The target is a phage tail assembly protein from Acinetobacter.

Target sequence: MTIKKDYIQEEAGTNQITLSRAYGGIGEISMREPTVQDLLSAELQAKGKSDAEQEITMFANLCEITPDFIKSLGLKDYKRIQESYRLFTE

Starting nanobody, numbered sequentially along the chain: EVQLVESGGRLVRTGGSLRLSCAASGSLSGIDLLGWFRQAPGKEREVVALINTADGSTWHADFVKGRFTISRDNAKNTVYLQMNSLKPEDTAVYYCAAIEASSIKIYWGQGTQVTVSS

The predicted pose of the binder on its target:
């Protein structure tokens, strides 16, 4: 059974993710529901790159943020994004 | 790890029918969806049809609506694509795929060529 976290709130089919701190004035990220097309798109966009780059690309697309922004996050906040994705897929 | 082997692709006439088969072997643990994708020469790979491994619900792309039907025989771990009213634009390599959403992974078969002649 998946335990929902305080920093993730479901809102109209999206997950609102509160970051542990602000990055360039951004302290909250919205993740939309992933689709099979999103998986295919992430694979194509990350062609020839690592699994880690594919994951970052997938999250960047779902949250409508840049891969560079995701790469700048502290690991605690990256884990928050991963948890949001897990809630959609488990 | 899941392994997928497609079969049944061949040359058929416009208006003809064809059934593709995909034998899935190995572990299906964590696989949420099975399905068919296709890639025509010079085009990007695209999703054709999907079947949910938990409840058997299906989805079909609009461009095959009413013509193609995905189905699954759970006892044989085999996924089928029934293709009716075939058109030349259906010419492509058809890939069976298994989707593990939690790990952001698509597992691909080797592909089977379908050619629809005028």
């Amino acid at each position: 059974m998946t335990i929902k976290k305080d920093y993730i709130q479901e809102e109209a089919g999206t997950n609102q993710i509160t970051l542990s701190r602000a990055y360039g004035g951004i302290g909250e990220i919205s993740m939309r529901e992933p689709t099979v097309q999103d998986l295919l798109s992430a694979e194509l966009q990350a062609k020839g790159k690592s699994d880690a780059e594919q994951e970052i690309t997938m999250f960047a697309n779902l949250c409508e943020i840049t891969p560079d922004f995701i790469k700048s996050l502290g690991l605690k906040d990256y884990k928050r994004i991963q948890e949001s994705y897990r809630l959609f897929t488990e | 790890e899941v392994q997928l082997v497609e079969s049944g692709g061949r040359l058929v006439r416009t208006g003809g029918s064809l059934r593709l088969s995909c034998a899935a072997s190995g572990s299906l643990s964590g696989i949420d969806l099975l399905g068919w994708f296709r890639q025509a020469p010079g085009k990007e790979r695209e999703v054709v049809a999907l079947i949910n491994t938990a409840d058997g619900s299906t989805w079909h792309a609009d461009f095959v609506k009413g013509r193609f039907t995905i189905s699954r025989d759970n006892a044989k771990n085999t996924v089928y694509l029934q293709m009716n009213s075939l058109k030349p634009e259906d010419t492509a390599v058809y890939y069976c795929a298994a989707i593990e959403a939690s790990s952001i992974k698509i597992y691909w078969g080797q592909g089977t060529q379908v050619t629809v002649s005028s």

All structures and binding effects here are computed predictions, with no experimental measurements behind them.

## Methionine at 104

What does I104→M do in the nanobody's CDR3 loop?

It gives a better predicted binder, which becomes the incumbent, the design on which further swaps are made. Like isoleucine, methionine nestles among target residues L39, E55, M58, F59 and Y85 while its backbone hydrogen-bonds to Q54. The partners are unchanged, but a flexible, unbranched chain may fit this largely hydrophobic pocket more comfortably.

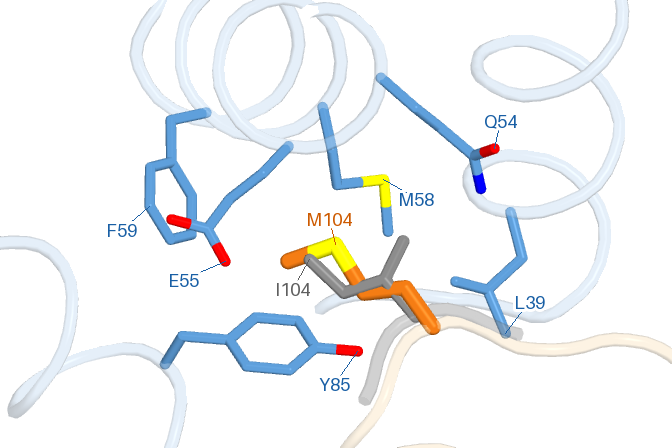
I104→M among target L39, Q54, E55, M58, F59 and Y85, with the old side chain gray, the new one orange and the target blue. The close-ups each come from a single predicted structure, whose polar contacts are dashed; the discussion ignores those that don't recur across predictions.

## Tryptophan at 104

How does the same pocket take M104→W?

The modelled interface deteriorates sharply. Tryptophan gains contact with target D51 and a hydrogen bond to E55, but loses L39, F59 and the backbone bond to Q54. Its rigid double ring probably cannot settle where methionine does.

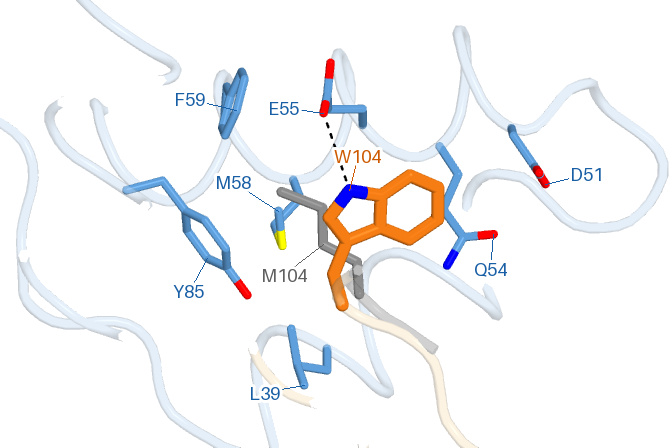
M104→W beside target L39, D51, Q54, E55 and F59.

## Positions 50, 99 and 106

What about L50→S + I99→M + I106→V, spanning CDR2 and CDR3?

This design comes out far behind in the prediction. Serine only grazes target V36, which leucine packed against. Methionine keeps V36 and adds target L39, and valine retains L39, but the nanobody's framework W108 loses its hydrogen bond to target E43. Reduced hydrophobic cover may contribute, though no single swap can be blamed.

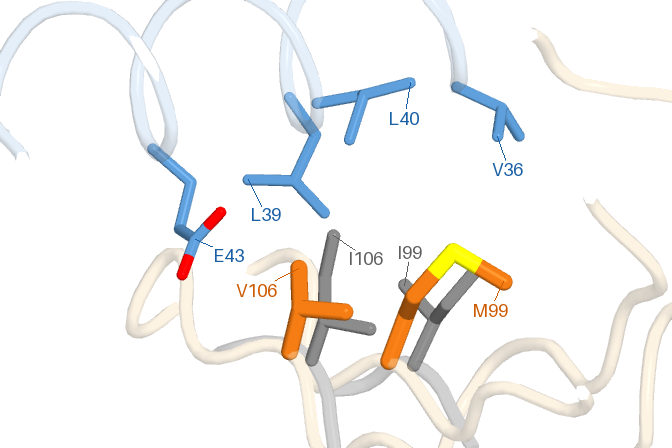
I99→M + I106→V near target V36, L39, L40 and E43.

## Positions 33, 99 and 102

How does L33→Y + I99→V + S102→R fare?

The modelled interface improves, and all three swaps enter the incumbent. In CDR1, tyrosine rests against target V36, which leucine hardly reached. Valine keeps its own V36 contact, arginine merely brushes target Y85, T89 and E90, and the nanobody's V47 now meets target Q37. Closer packing around V36 is a plausible reason, but the credit belongs to the set.

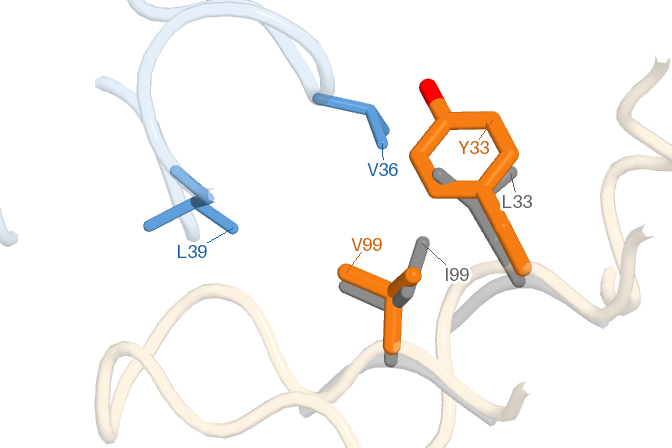
L33→Y + I99→V with target V36 and L39.

## Tyrosine at 104

What happens with M104→Y?

The result is a much poorer predicted binder. Tyrosine preserves the backbone bond to target Q54 and the packing against E55, M58, F59 and Y85, yet gives up L39. A flat ring with a polar tip seems a poor match for this pocket.

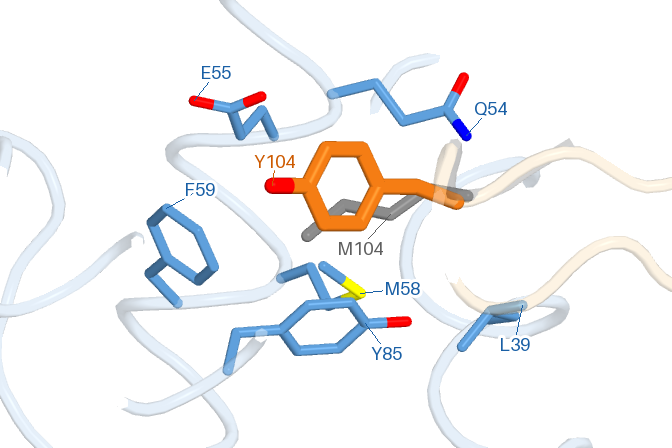
M104→Y amid target L39, Q54, E55, M58, F59 and Y85.

## Positions 33, 102 and 104

Where does Y33→T + R102→Y + M104→V lead?

It falls far behind in the prediction, and the nanobody docks differently. Threonine leaves target V36, tyrosine lies against target E64 and I65, and valine trades the pocket for target Q37, D38, S41 and N61. Shrinking two packing side chains together may undermine the original arrangement, and new backbone hydrogen bonds do not compensate.

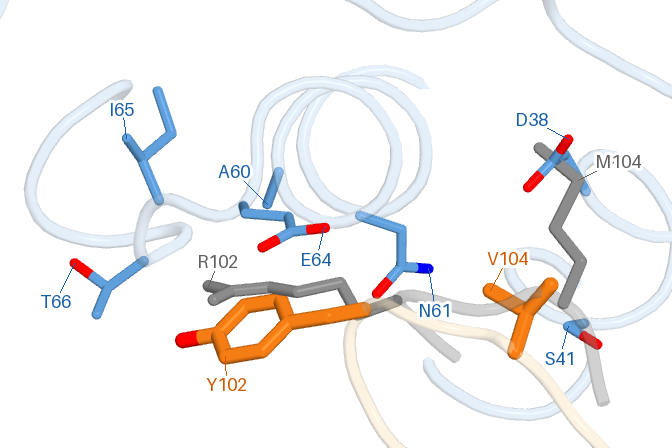
R102→Y + M104→V near target D38, S41, N61, E64 and I65, with the old binder laid onto the new pose.

## Positions 53, 101 and 104

What comes of T53→V + A101→L + M104→L?

Together they are expected to reduce affinity. Position 53 in CDR2 has no lasting target contact either way, and leucine at 101 repeats alanine's contact with target T89 and backbone bond to Y85. Leucine at 104 loses target F59, a possible cause that this combination cannot isolate.

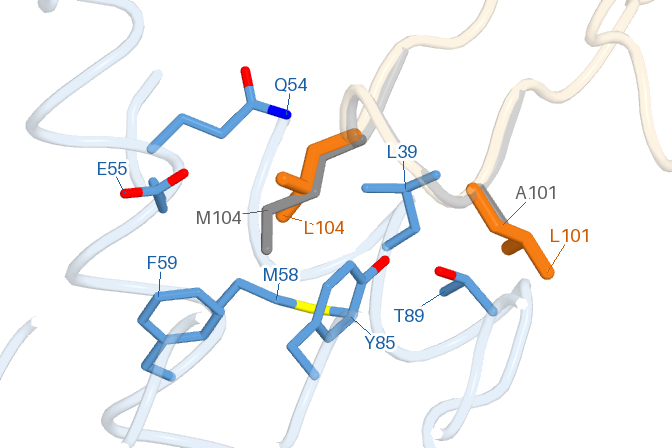
A101→L + M104→L with target L39, M58, F59, Y85 and T89.

## Valine at 104

What does M104→V do by itself?

The modelled interface deteriorates greatly. Valine holds the backbone bond to target Q54 but loses L39 and F59, and the nanobody's V47 parts from target Q37. Although hydrophobic, valine appears too short to fill the pocket.

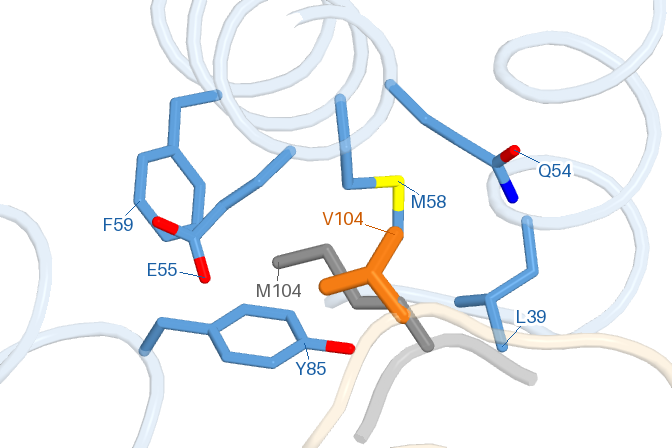
M104→V among target L39, Q54, E55, M58, F59 and Y85.

## Positions 101, 102 and 106

How does CDR3 respond to A101→V + R102→E + I106→Q?

This is a far poorer predicted binder. It cannot be placed reliably on the target, so there are no new contacts to interpret. One possibility is that polar glutamine is ill suited to target L39 and L40, where isoleucine sat.

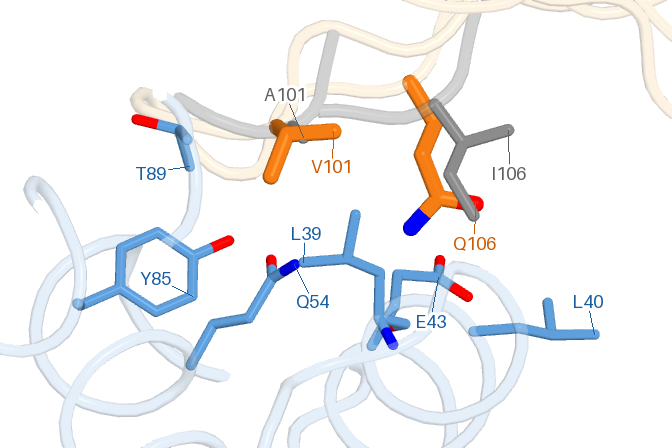
A101→V + I106→Q with target L39, L40, E43, Q54, Y85 and T89.

## Positions 33, 50 and 106

What is the effect of Y33→W + L50→G + I106→V?

The trio is expected to reduce affinity substantially. Tryptophan stays against target V36, but glycine has no side chain to offer it, and the nanobody's F37 and V99 lose it too. Valine at 106 lets go of target L39 and L40. The two smaller residues probably leave this hydrophobic patch poorly covered.

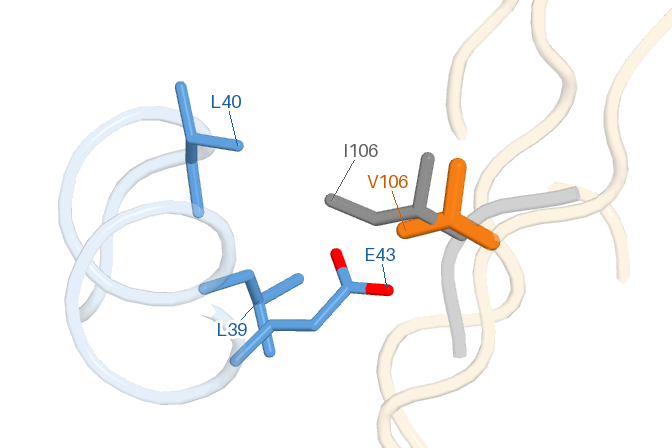
I106→V beside target L39, L40 and E43.

## Positions 50, 101 and 106

What if aromatic rings go in together, as L50→F + A101→W + I106→F?

The design comes out far behind in the prediction. Phenylalanine at 50 keeps target V36, tryptophan adds target P34, T35, V36 and L39, and phenylalanine at 106 adds target E43. However, the nanobody's V99 loses V36, suggesting that the combined bulk crowds the interface.

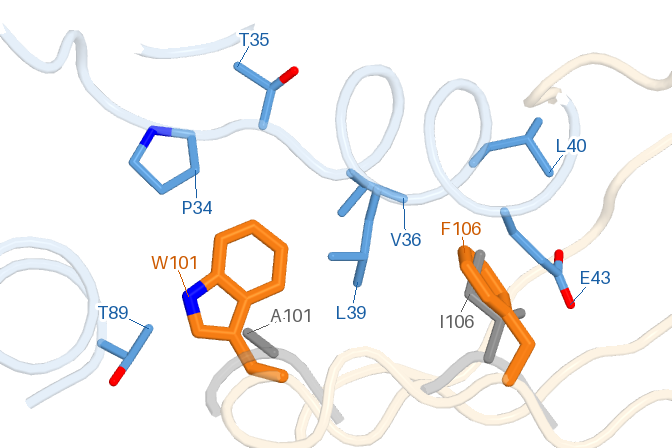
A101→W + I106→F with target P34, T35, V36, L39, L40, E43 and T89.

## Positions 33, 50 and 101

How does Y33→K + L50→Y + A101→L compare with the incumbent?

It is a much poorer predicted binder. Each new residue keeps its predecessor's partners, but the nanobody's V99 again separates from target V36. Bringing a charge and a hydroxyl near that nonpolar side chain may also be costly.

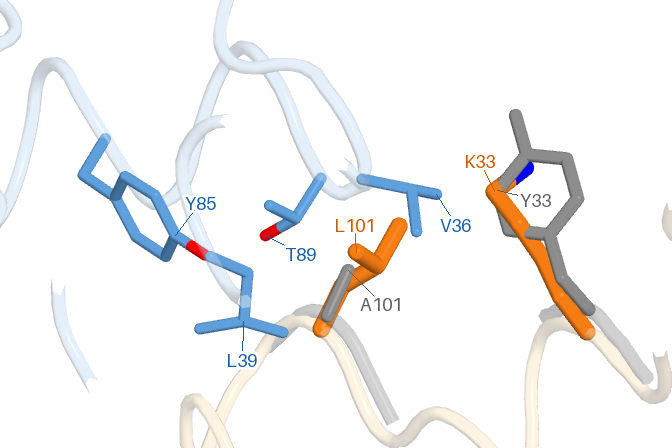
Y33→K + A101→L near target V36, L39, Y85 and T89.

## Methionine at 99

What does V99→M do alone?

The modelled interface deteriorates markedly. Methionine keeps target V36 and reaches L39, while the nanobody's F37 loses target V36 and its V47 loses target Q37. The longer chain may prop the framework away, costing more than its extra contact brings.

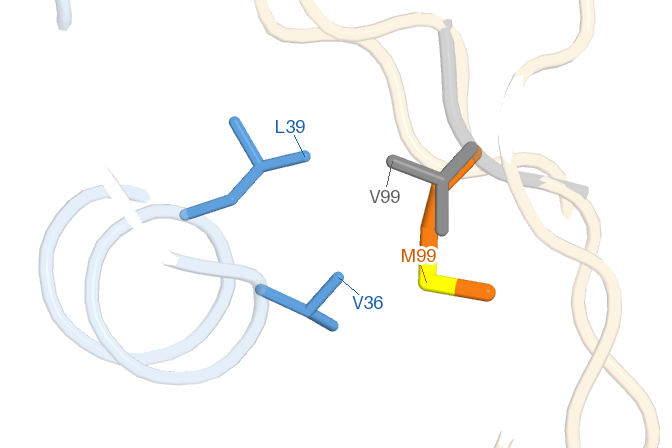
V99→M beside target V36 and L39.

## Glutamine at 102

Does R102→Q make a difference?

Predicted binding is about the same, and the incumbent keeps arginine. Arginine skims target Y85, T89 and E90, and glutamine skims Y85, R86 and T89. With such light contact, the positive charge seems to matter little.

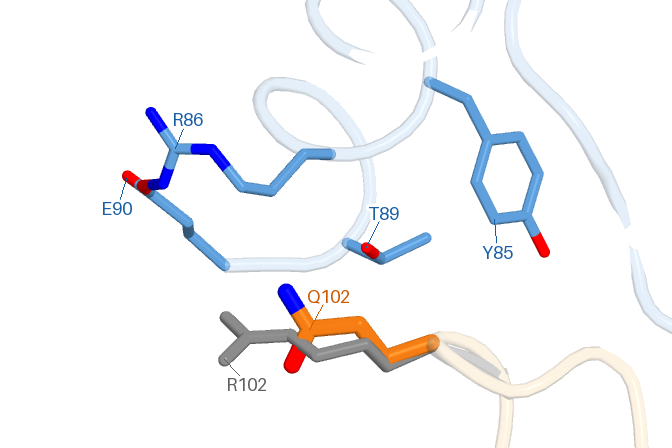
R102→Q near target Y85, R86, T89 and E90.

## Tryptophan at 50

How does L50→W fare in CDR2?

It comes out behind in the prediction. Tryptophan meets target V36 as leucine did, but the nanobody's V99 loses that contact and its R102 ends up near the similarly charged target R86. The large ring may nudge the binder out of its seat.

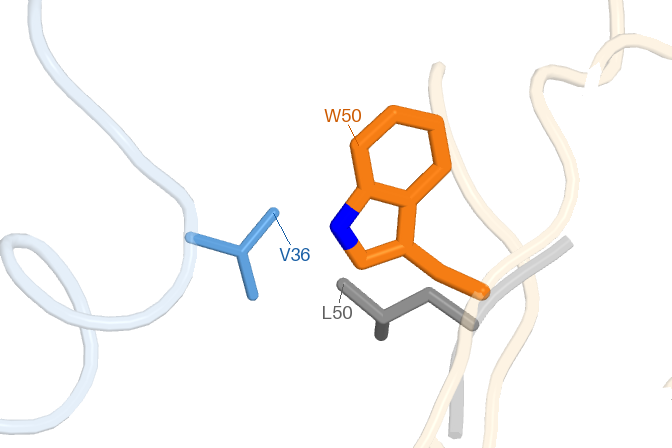
L50→W against target V36.

## Tyrosine at 101

What follows from A101→Y?

The swap is expected to reduce affinity. Tyrosine keeps target T89 and the backbone bond to Y85, adds packing with T35, V36 and L39, and hydrogen-bonds to the backbone of V36. These added contacts do not explain the decline, though partly burying a hydroxyl could carry a cost.

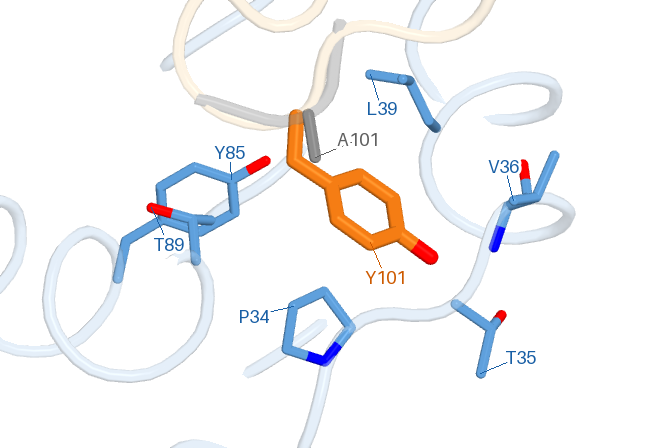
A101→Y with target P34, T35, V36, L39, Y85 and T89.

## Lysine at 104

What does the pocket make of M104→K?

The design is a far poorer predicted binder. Lysine touches the same pocket residues as methionine but loses the backbone bond to target Q54. Despite their similar reach, a charged tip is probably unwelcome among target L39, M58 and F59.

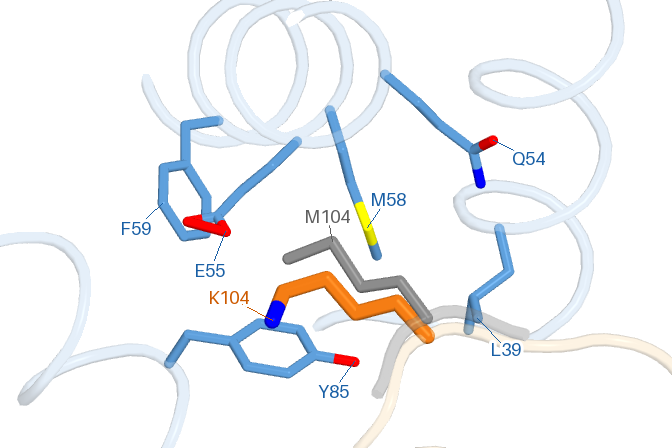
M104→K amid target L39, Q54, E55, M58, F59 and Y85.

## Phenylalanine at 101

What follows from A101→F?

It comes out ahead in the prediction and joins the incumbent. The ring gives up target T89 to lie across P34, T35, V36 and L39, the backbone bond to Y85 holds, and the nanobody's V47 gains target V36. Since tyrosine differs only by a hydroxyl, this surface seems to prefer a wholly nonpolar ring. Tryptophan reached it too, but its companion swaps obscure its own effect.

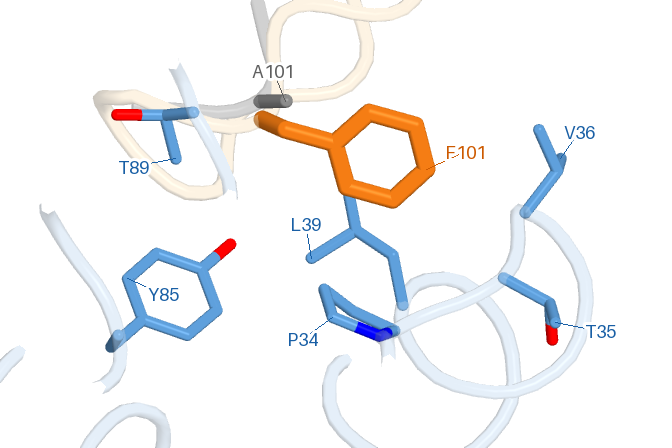
A101→F with target P34, T35, V36, L39, Y85 and T89.

## Serine at 102

What happens when R102→S restores the starting residue?

The prediction is essentially level, so arginine stays. In the incumbent it sits near the positive target R86, whereas serine only brushes T89. Removing that possible repulsion brings no clear benefit, consistent with a peripheral position.

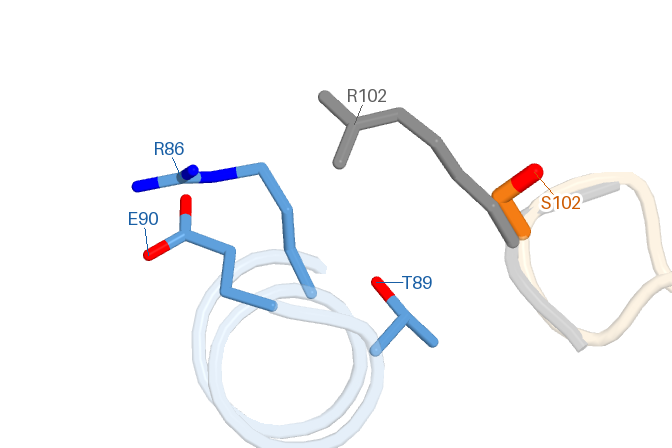
R102→S near target R86, T89 and E90.

## What the predictions favor

The best design overall carries L33→Y + I99→V + A101→F + S102→R + I104→M. It is a far better predicted binder than the start, and its interface is modelled with confidence.

Final sequence: EVQLVESGGRLVRTGGSLRLSCAASGSLSGIDYLGWFRQAPGKEREVVALINTADGSTWHADFVKGRFTISRDNAKNTVYLQMNSLKPEDTAVYYCAAVEFRSMKIYWGQGTQVTVSS

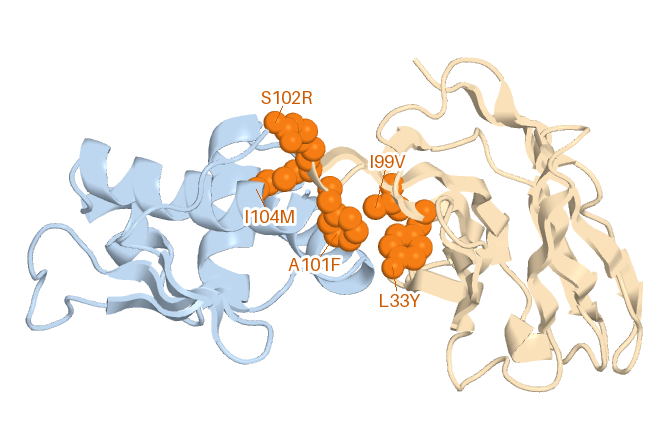
The final complex, with the target pale blue, the binder pale orange and the side chains that differ from the start as orange spheres.

So what does this target want from a binder?

The predictions favor closely fitted hydrophobic packing in two neighboring places. The target pocket formed by L39, E55, M58, F59 and Y85 prefers a long, flexible, uncharged residue at binder position 104, with methionine the best tried. Target V36 is surrounded by binder Y33, F37, V47, L50, V99 and F101, a combination with an aromatic at 33, a medium aliphatic at 50, a compact one at 99 and a nonpolar ring at 101. Alongside, binder I106 covers target L39 and L40, and binder W108 covers L40 and hydrogen-bonds to E43. The binder's backbone at 101 and 104 bonds to target Y85 and Q54, respectively, while position 102 tolerates arginine, glutamine or serine.

The predictions disfavor rings, a charge or a short chain at 104, methionine at 99, tryptophan at 50 and tyrosine at 101. Designs that shrink 50 and 106 also fare badly, though those swaps appear only in combination. Extra contacts are no guarantee of improvement, especially when a larger side chain disturbs its neighbors' packing.